Designing a nanobody against a PD-(D/E)XK endonuclease-like protein

Target, a PD-(D/E)XK endonuclease-like domain-containing protein from Nitrososphaerota: MIKINRENDITLLSASVTDFADSLGYCEYKIPLSIQGVKPKPSQSLIQGTKAHHEEERYEQEYVELEPISIEQIKDKEEDIEFARENIHSTLMVPFEFRSENVLVSLSGRIDKIMRINETLIVQDDKFAGKPQIYDLKTQPYPSQLLQVLAYLNSSYAAKRHANHEDYFEMPHTKKKWQIRICDRKTREPYKIFSGFQDAFSLHYLHTSLEKFTTISLGITNPEHHNSINKCNACNLKSLCDQRL

Starting nanobody: QVQLVESGGGSVQAGGSLRLSCAASGKFDSIKILGWFRQAPGKEREGVAALFKLFLSGYYADSVKGRFTVSLDNAKNTVYLQMNSLKPEDTALYYCAALRRNSPNPFSEGEYDYWGQGTQVTVSA

Computed backbone of the complex, before any changes:
Amino acid sequence: MIKINRENDITLLSASVTDFADSLGYCEYKIPLSIQGVKPKPSQSLIQGTKAHHEEERYEQEYVELEPISIEQIKDKEEDIEFARENIHSTLMVPFEFRSENVLVSLSGRIDKIMRINETLIVQDDKFAGKPQIYDLKTQPYPSQLLQVLAYLNSSYAAKRHANHEDYFEMPHTKKKWQIRICDRKTREPYKIFSGFQDAFSLHYLHTSLEKFTTISLGITNPEHHNSINKCNACNLKSLCDQRL
Amino acid sequence: QVQLVESGGGSVQAGGSLRLSCAASGKFDSIKILGWFRQAPGKEREGVAALFKLFLSGYYADSVKGRFTVSLDNAKNTVYLQMNSLKPEDTALYYCAALRRNSPNPFSEGEYDYWGQGTQVTVSA
Repeated sequence: MIKINRENDITLLSASVTDFADSLGYCEYKIPLSIQGVKPKPSQSLIQGTKAHHEEERYEQEYVELEPISIEQIKDKEEDIEFARENIHSTLMVPFEFRSENVLVSLSGRIDKIMRINETLIVQDDKFAGKPQIYDLKTQPYPSQLLQVLAYLNSSYAAKRHANHEDYFEMPHTKKKWQIRICDRKTREPYKIFSGFQDAFSLHYLHTSLEKFTTISLGITNPEHHNSINKCNACNLKSLCDQRL
Repeated sequence: QVQLVESGGGSVQAGGSLRLSCAASGKFDSIKILGWFRQAPGKEREGVAALFKLFLSGYYADSVKGRFTVSLDNAKNTVYLQMNSLKPEDTALYYCAALRRNSPNPFSEGEYDYWGQGTQVTVSA
């Protein structure tokens, strides 16, 4: 849920990485709904995911929380892993200034896997699809999937949370790579893998998306409609959206 | 693991300009936020400006907004504080500080991991 706190000279905009990624990568009208506290029911999304709607498997709006694929499977398929961490809490913070207002955006999330291989930092996110074949012709991930891993990849705070303490570690600043594995939901095996190095284009995409997320959340600009009937029909908020096509 | 050395302080008349430098050595890539703090005689140390390295984004105290600019030269691992339209109230010992993680309050001095020794700025009427 997107939260706005105005104290003293600072506006703190707090959200999850998925609130950010799902709005800017799928439908910007999710921003006002999230501010109002509107959420899809997790059990409803899981139940309907097996019914297969009128397009490919619920265009990444339907998340199934499954255990990450083990480190040993990764080692068998890639170069030597220098370290790996799973289920890591992350925070990305970015300042903006609008109309002389100081704004600090804070995105919190959980990274499935962080690895370092040959001095390259890799952030991996696994997506469990009921019909992974919808990715057969895709050469890149959906925008929401990409924005999610880019936000993770650029988070400087990473911790493994325990009941009584947190184990911190630094995110290395060497070469940075994101990896998204499309996994078959039933077999839990990787079906297709997207990856890319962080470069000037990915940083620009992340920054401009964060800026737009911020201005819409603060009411400075209006959401833009994607004008896709297929996206509306697959949207996990379709029954609650007054902008639905 | 990071050493910070400030330079560029000095005396200037009101309305003048100075540029402070903070040269970083060591594990600079681990730094997420570079802060500038100042302490006037008899006052508490206060945050002045902060640079978030990710997008080279500057964050400023209201008292210096529009007059001060923070920037980074990645090739030299050096952060700068350009101070324009200086006022006698800007007279203080200026410190550079570095933080290895993001913070919801970049002016919270207690969170900073590394500090420089400071450089004096004196602005005469």

Residues are numbered sequentially along each chain, not by an antibody scheme. The target site includes strand residues Ile10, Thr91 to Glu97, Asn102, Leu104 and Ser156, helical residues Asn154 and those around His207, and loop residues such as Tyr168 and Glu170. Every structure and every effect on binding here is predicted, not measured. The starting nanobody has no reliable pose, and each mutant is built on, and compared with, the best design so far.

Mutant 1. Problem: In the binder's CDR2 loop, we change phenylalanine 52 to leucine and tyrosine 59 to glutamine. Neither has known contacts. What does removing two aromatic rings do? Solution: Computed binding goes down. The mutant has no dependable pose either, so contacts cannot explain why.

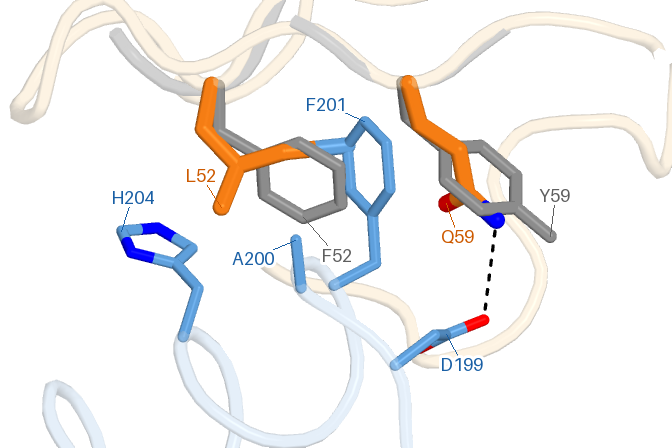
Phenylalanine 52 to leucine and tyrosine 59 to glutamine, with the old binder overlaid on the new pose: old side chains gray, new ones orange, and target Asp199, Ala200, Phe201 and His204 blue. The close-ups each come from a single predicted structure, whose polar contacts are dashed; the text follows the consensus of the predictions, so the two can differ.

Mutant 2. Problem: What if we change phenylalanine 52 to tryptophan and, in CDR3, arginine 100 to serine, both still without known partners? Solution: Enlarging the ring while removing the charge is expected to hurt. The pose stays uncertain and offers no reason.

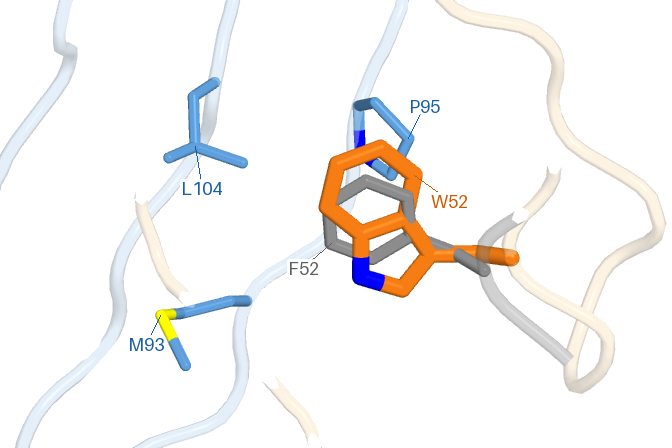
Phenylalanine 52 to tryptophan, with target Met93, Pro95 and Leu104.

Mutant 3. Problem: Within the unplaced CDR3, we change arginine 100 to lysine, keeping the charge, and serine 103 to valine, adding hydrophobic bulk. How does this fare? Solution: Computed binding goes down, with no trustworthy pose to interpret.

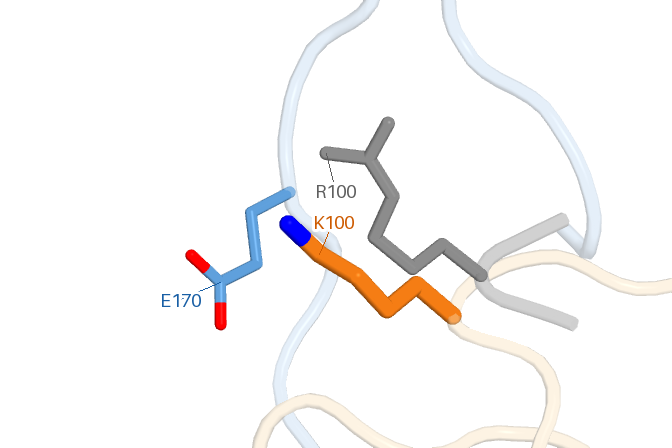
Arginine 100 to lysine, with target Glu170.

Mutant 4. Problem: Changing phenylalanine 52 to lysine and arginine 100 to methionine moves a positive charge from CDR3 to CDR2. With no contacts to guide us, what should we expect? Solution: The pair is expected to hurt. The nanobody remains unplaced, and the starting design is still the best so far.

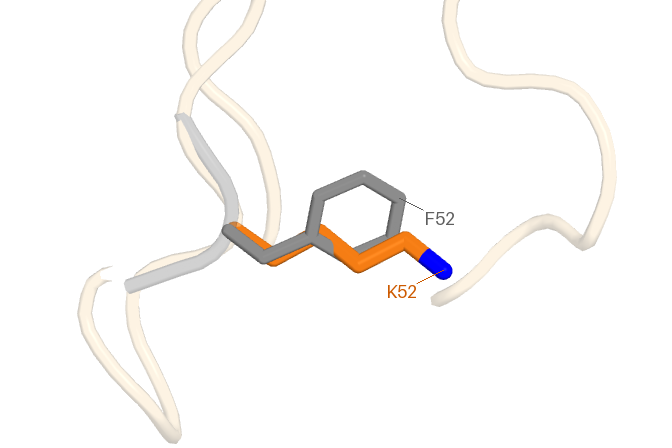
Phenylalanine 52 to lysine, with the old binder overlaid on the new pose and no target residue near enough to draw.

Mutant 5. Problem: In CDR3, we change asparagine 102 to aspartate, similar in shape but negatively charged. The asparagine has no established partner. Does this matter? Solution: Computed binding goes up sharply, and a credible pose appears. Binder Asp102 rests against target Met93 and hydrogen-bonds to its backbone, while its own side chain and backbone both bond to target Ser156. A carboxylate is a strong hydrogen-bond acceptor and plausibly anchors the loop to these strand residues. We keep the mutation.

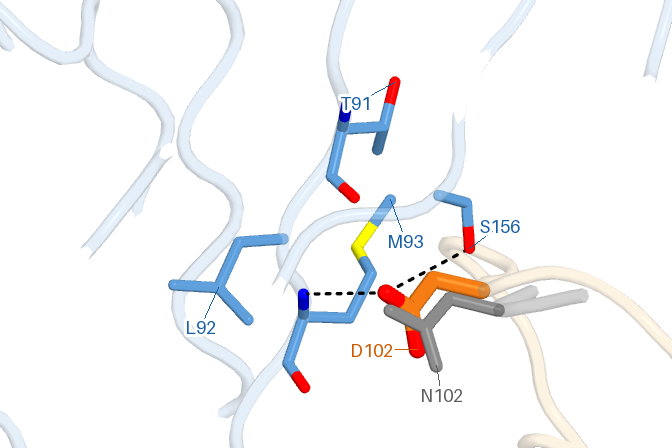
Asparagine 102 to aspartate, with target Thr91, Leu92, Met93 and Ser156.

Mutant 6. Problem: In CDR2, Ser57 touches target Pro95, and Tyr59 touches target Pro95 and Asn102. What follows from changing serine 57 to arginine and tyrosine 59 to phenylalanine? Solution: Together they are expected to help, and both are kept. Arg57 stays against Pro95, while Phe59 adds target Ile10, Val103 and Leu104 to its neighbors. Binder Pro104 and Pro106 reach target Leu12 and Ile10, respectively, though Asp102 loses its side-chain bond to Ser156. A ring without a hydroxyl may suit this greasy patch, but the arginine could share the credit.

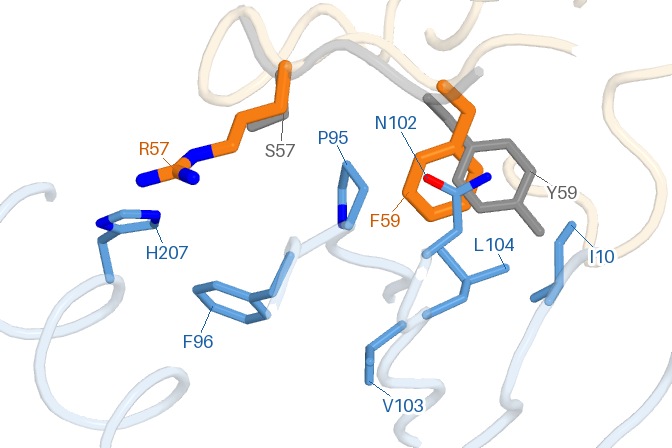
Serine 57 to arginine and tyrosine 59 to phenylalanine, with target residues including Ile10, Pro95, Asn102 and Leu104.

Mutant 7. Problem: Binder Phe52 now lies against target Pro95 and Leu104. What happens if we change phenylalanine 52 to alanine? Solution: Computed binding goes down steeply, and the pose becomes unreliable. This lone mutation suggests that the ring covers hydrophobic strand surface that a methyl group cannot reach.

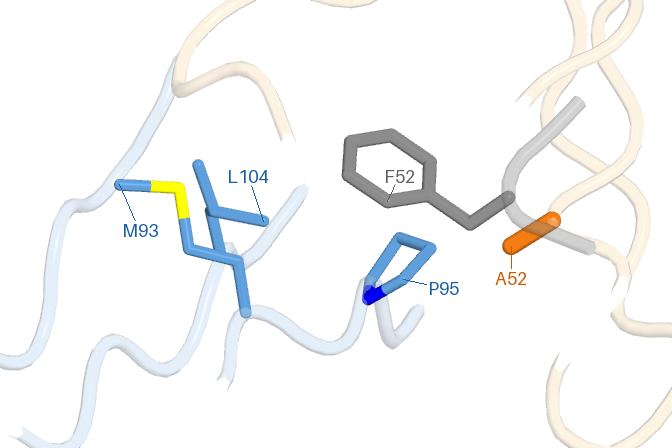
Phenylalanine 52 to alanine, with target Met93, Pro95 and Leu104.

Mutant 8. Problem: Binder Phe59 meets target Ile10, Pro95, Asn102, Val103 and Leu104, while Ser103 in CDR3 just grazes Met93 and Leu104. How do phenylalanine 59 to threonine and serine 103 to tyrosine fare? Solution: They are expected to hurt badly, and no convincing pose remains. Threonine may cover too little surface, or tyrosine may crowd the interface; we cannot separate the two.

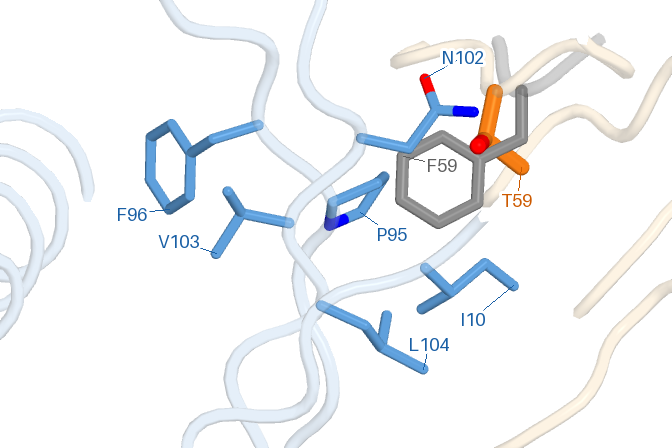
Phenylalanine 59 to threonine, with target residues including Ile10, Pro95, Asn102 and Leu104.

Mutant 9. Problem: In CDR3, we change asparagine 105 to arginine and phenylalanine 107 to leucine. Neither original residue touches the target consistently. What do you predict? Solution: Computed binding goes up greatly, and both mutations are carried forward. The new side chains also lack lasting contacts. Elsewhere, binder Arg57 gains a hydrogen bond to target His207, Asp62 meets target Asp9, and Asp102 regains its bond to Ser156. Phe59 leaves Val103 and Leu104, and Pro106 leaves Ile10. The effect is presumably indirect, perhaps through loop shape; the contacts do not settle it.

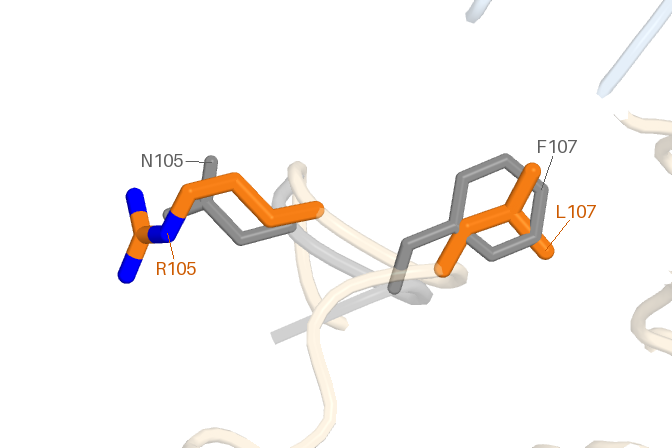
Asparagine 105 to arginine and phenylalanine 107 to leucine, with no target residue near enough to draw.

Mutant 10. Problem: Lys32 in CDR1 hydrogen-bonds to the backbone of target Ser155, and Arg101 in CDR3 leans on target Tyr168. What comes of lysine 32 to glycine with arginine 101 to alanine? Solution: This is expected to hurt. Gly32 holds no regular contact, and Ala101 only brushes Ser156. Binder Leu54 gains target Leu92, but Arg100 loses its salt bridge to Glu170. The long side chains probably help secure this polar region, though their separate shares are unknown.

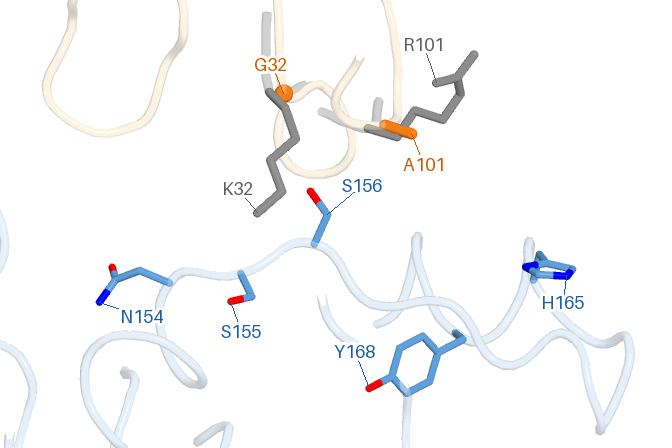
Lysine 32 to glycine and arginine 101 to alanine, with target residues including Ser155, Ser156 and Tyr168.

Mutant 11. Problem: Ser30 in CDR1 touches and hydrogen-bonds to target Glu170. What does serine 30 to aspartate do? Solution: Computed binding stays about level, so we retain serine. Asp30 touches target Pro172 and sits near the like charge of Glu170, apparently at little net cost.

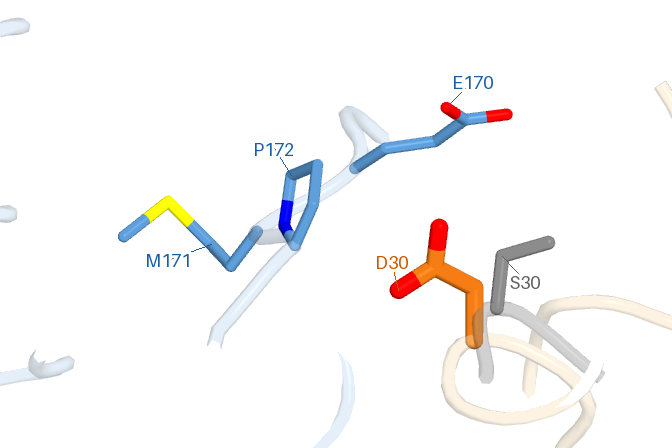
Serine 30 to aspartate, with target Glu170, Met171 and Pro172.

Mutant 12. Problem: With Ser30 still bonded to target Glu170, how does the opposite charge, serine 30 to arginine, compare? Solution: It is expected to make little difference, and serine stays. Arg30 forms a salt bridge with Glu170 and lies against Pro172. Since neither charge matters much, this position may be exposed enough for water to screen it.

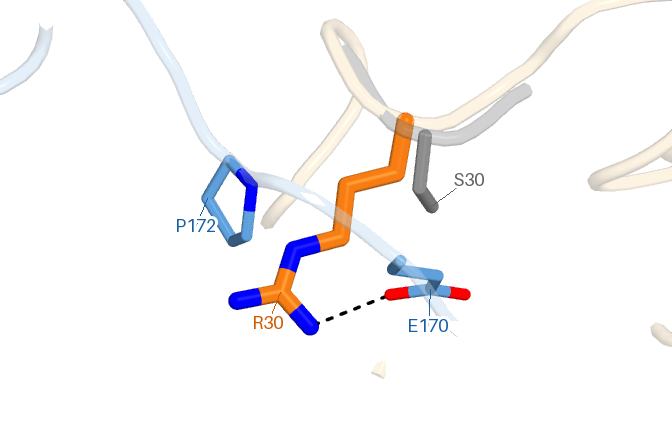
Serine 30 to arginine, with target Glu170 and Pro172.

Mutant 13. Problem: In CDR2, Leu54 contacts target Asn154, and Phe59 contacts target Ile10, Pro95 and Asn102. What if we change leucine 54 to serine and phenylalanine 59 to tyrosine? Solution: Computed binding goes down heavily. Ser54 only skims Leu92, Met93 and Asn154, and Tyr59 loses Ile10. Binder Lys32 and Asp102 lose their bonds to the target backbone, and Asp62 leaves Asp9. Added polarity may unsettle the whole fit, but either mutation could be responsible.

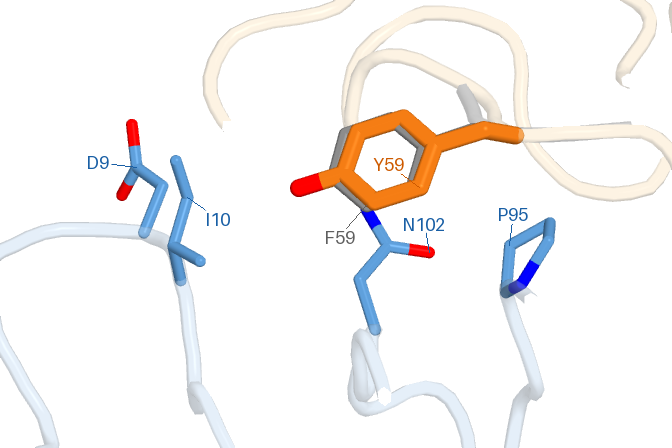
Phenylalanine 59 to tyrosine, with target Asp9, Ile10, Pro95 and Asn102.

Mutant 14. Problem: Phe55 in CDR2 nestles among target Val94, Leu203, Leu206, His207 and Leu210, while Phe59 covers Ile10, Pro95 and Asn102. How do phenylalanine 55 to leucine and phenylalanine 59 to isoleucine compare? Solution: The exchange is expected to hurt. Leu55 keeps only Val94 and His207. Ile59 holds the old contacts and adds Leu104, and binder Pro106 regains Ile10. Lost contact with the helical leucines is the likelier cause, although it is not isolated.

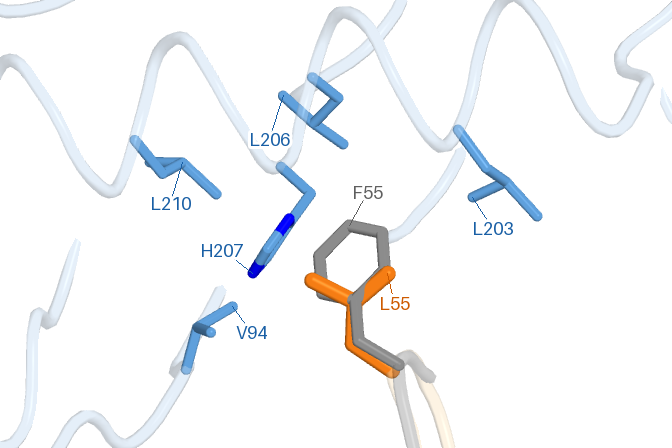
Phenylalanine 55 to leucine, with target Val94, Leu203, Leu206, His207 and Leu210.

Mutant 15. Problem: Binder Phe52 covers target Met93, Pro95 and Leu104, and Phe55 sits between Val94 and the helix around His207. What about phenylalanine 52 to tyrosine with phenylalanine 55 to threonine? Solution: Computed binding goes down drastically, and the pose is no longer dependable. Both mutations bring hydroxyls to hydrophobic surfaces, and threonine also removes bulk; either could explain the loss.

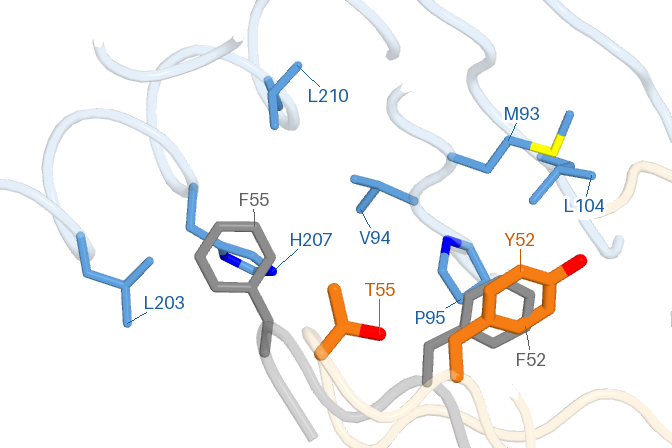
Phenylalanine 52 to tyrosine and phenylalanine 55 to threonine, with target residues including Met93, Val94, Pro95 and His207.

The best design overall is mutant 9, with a confidently modelled interface and far better predicted binding than the start. It carries serine 57 to arginine, tyrosine 59 to phenylalanine, asparagine 102 to aspartate, asparagine 105 to arginine and phenylalanine 107 to leucine.

Final nanobody: QVQLVESGGGSVQAGGSLRLSCAASGKFDSIKILGWFRQAPGKEREGVAALFKLFLRGFYADSVKGRFTVSLDNAKNTVYLQMNSLKPEDTALYYCAALRRDSPRPLSEGEYDYWGQGTQVTVSA

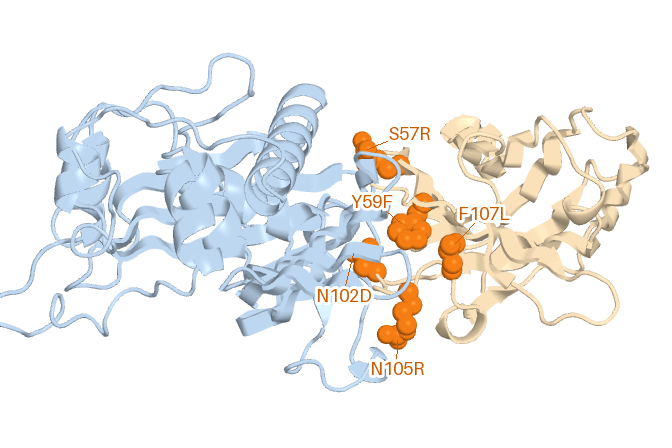
The final complex, with the target pale blue, the binder pale orange and side chains that differ from the start as orange spheres.

What does this target want? The predictions favor aspartate at binder position 102, bonded to target Ser156 and the Met93 backbone, and hydrophobic CDR2 side chains: Phe52 over Met93, Pro95 and Leu104, Phe55 against Val94 and the helical leucines, and Phe59 by Ile10 and Pro95. Of these, only positions 52 and 102 are tested alone.

Paired mutations also support keeping binder Leu54 by target Asn154, and long, positive side chains: Lys32 by Ser155, Arg57 by Pro95 and His207, Arg100 by Glu170, and Arg101 by Tyr168. Arg105 and Leu107 are favored together without steady contacts of their own, while position 30 tolerates either charge. Above all, the predictions argue against shrinking the CDR2 phenylalanines or making them more polar.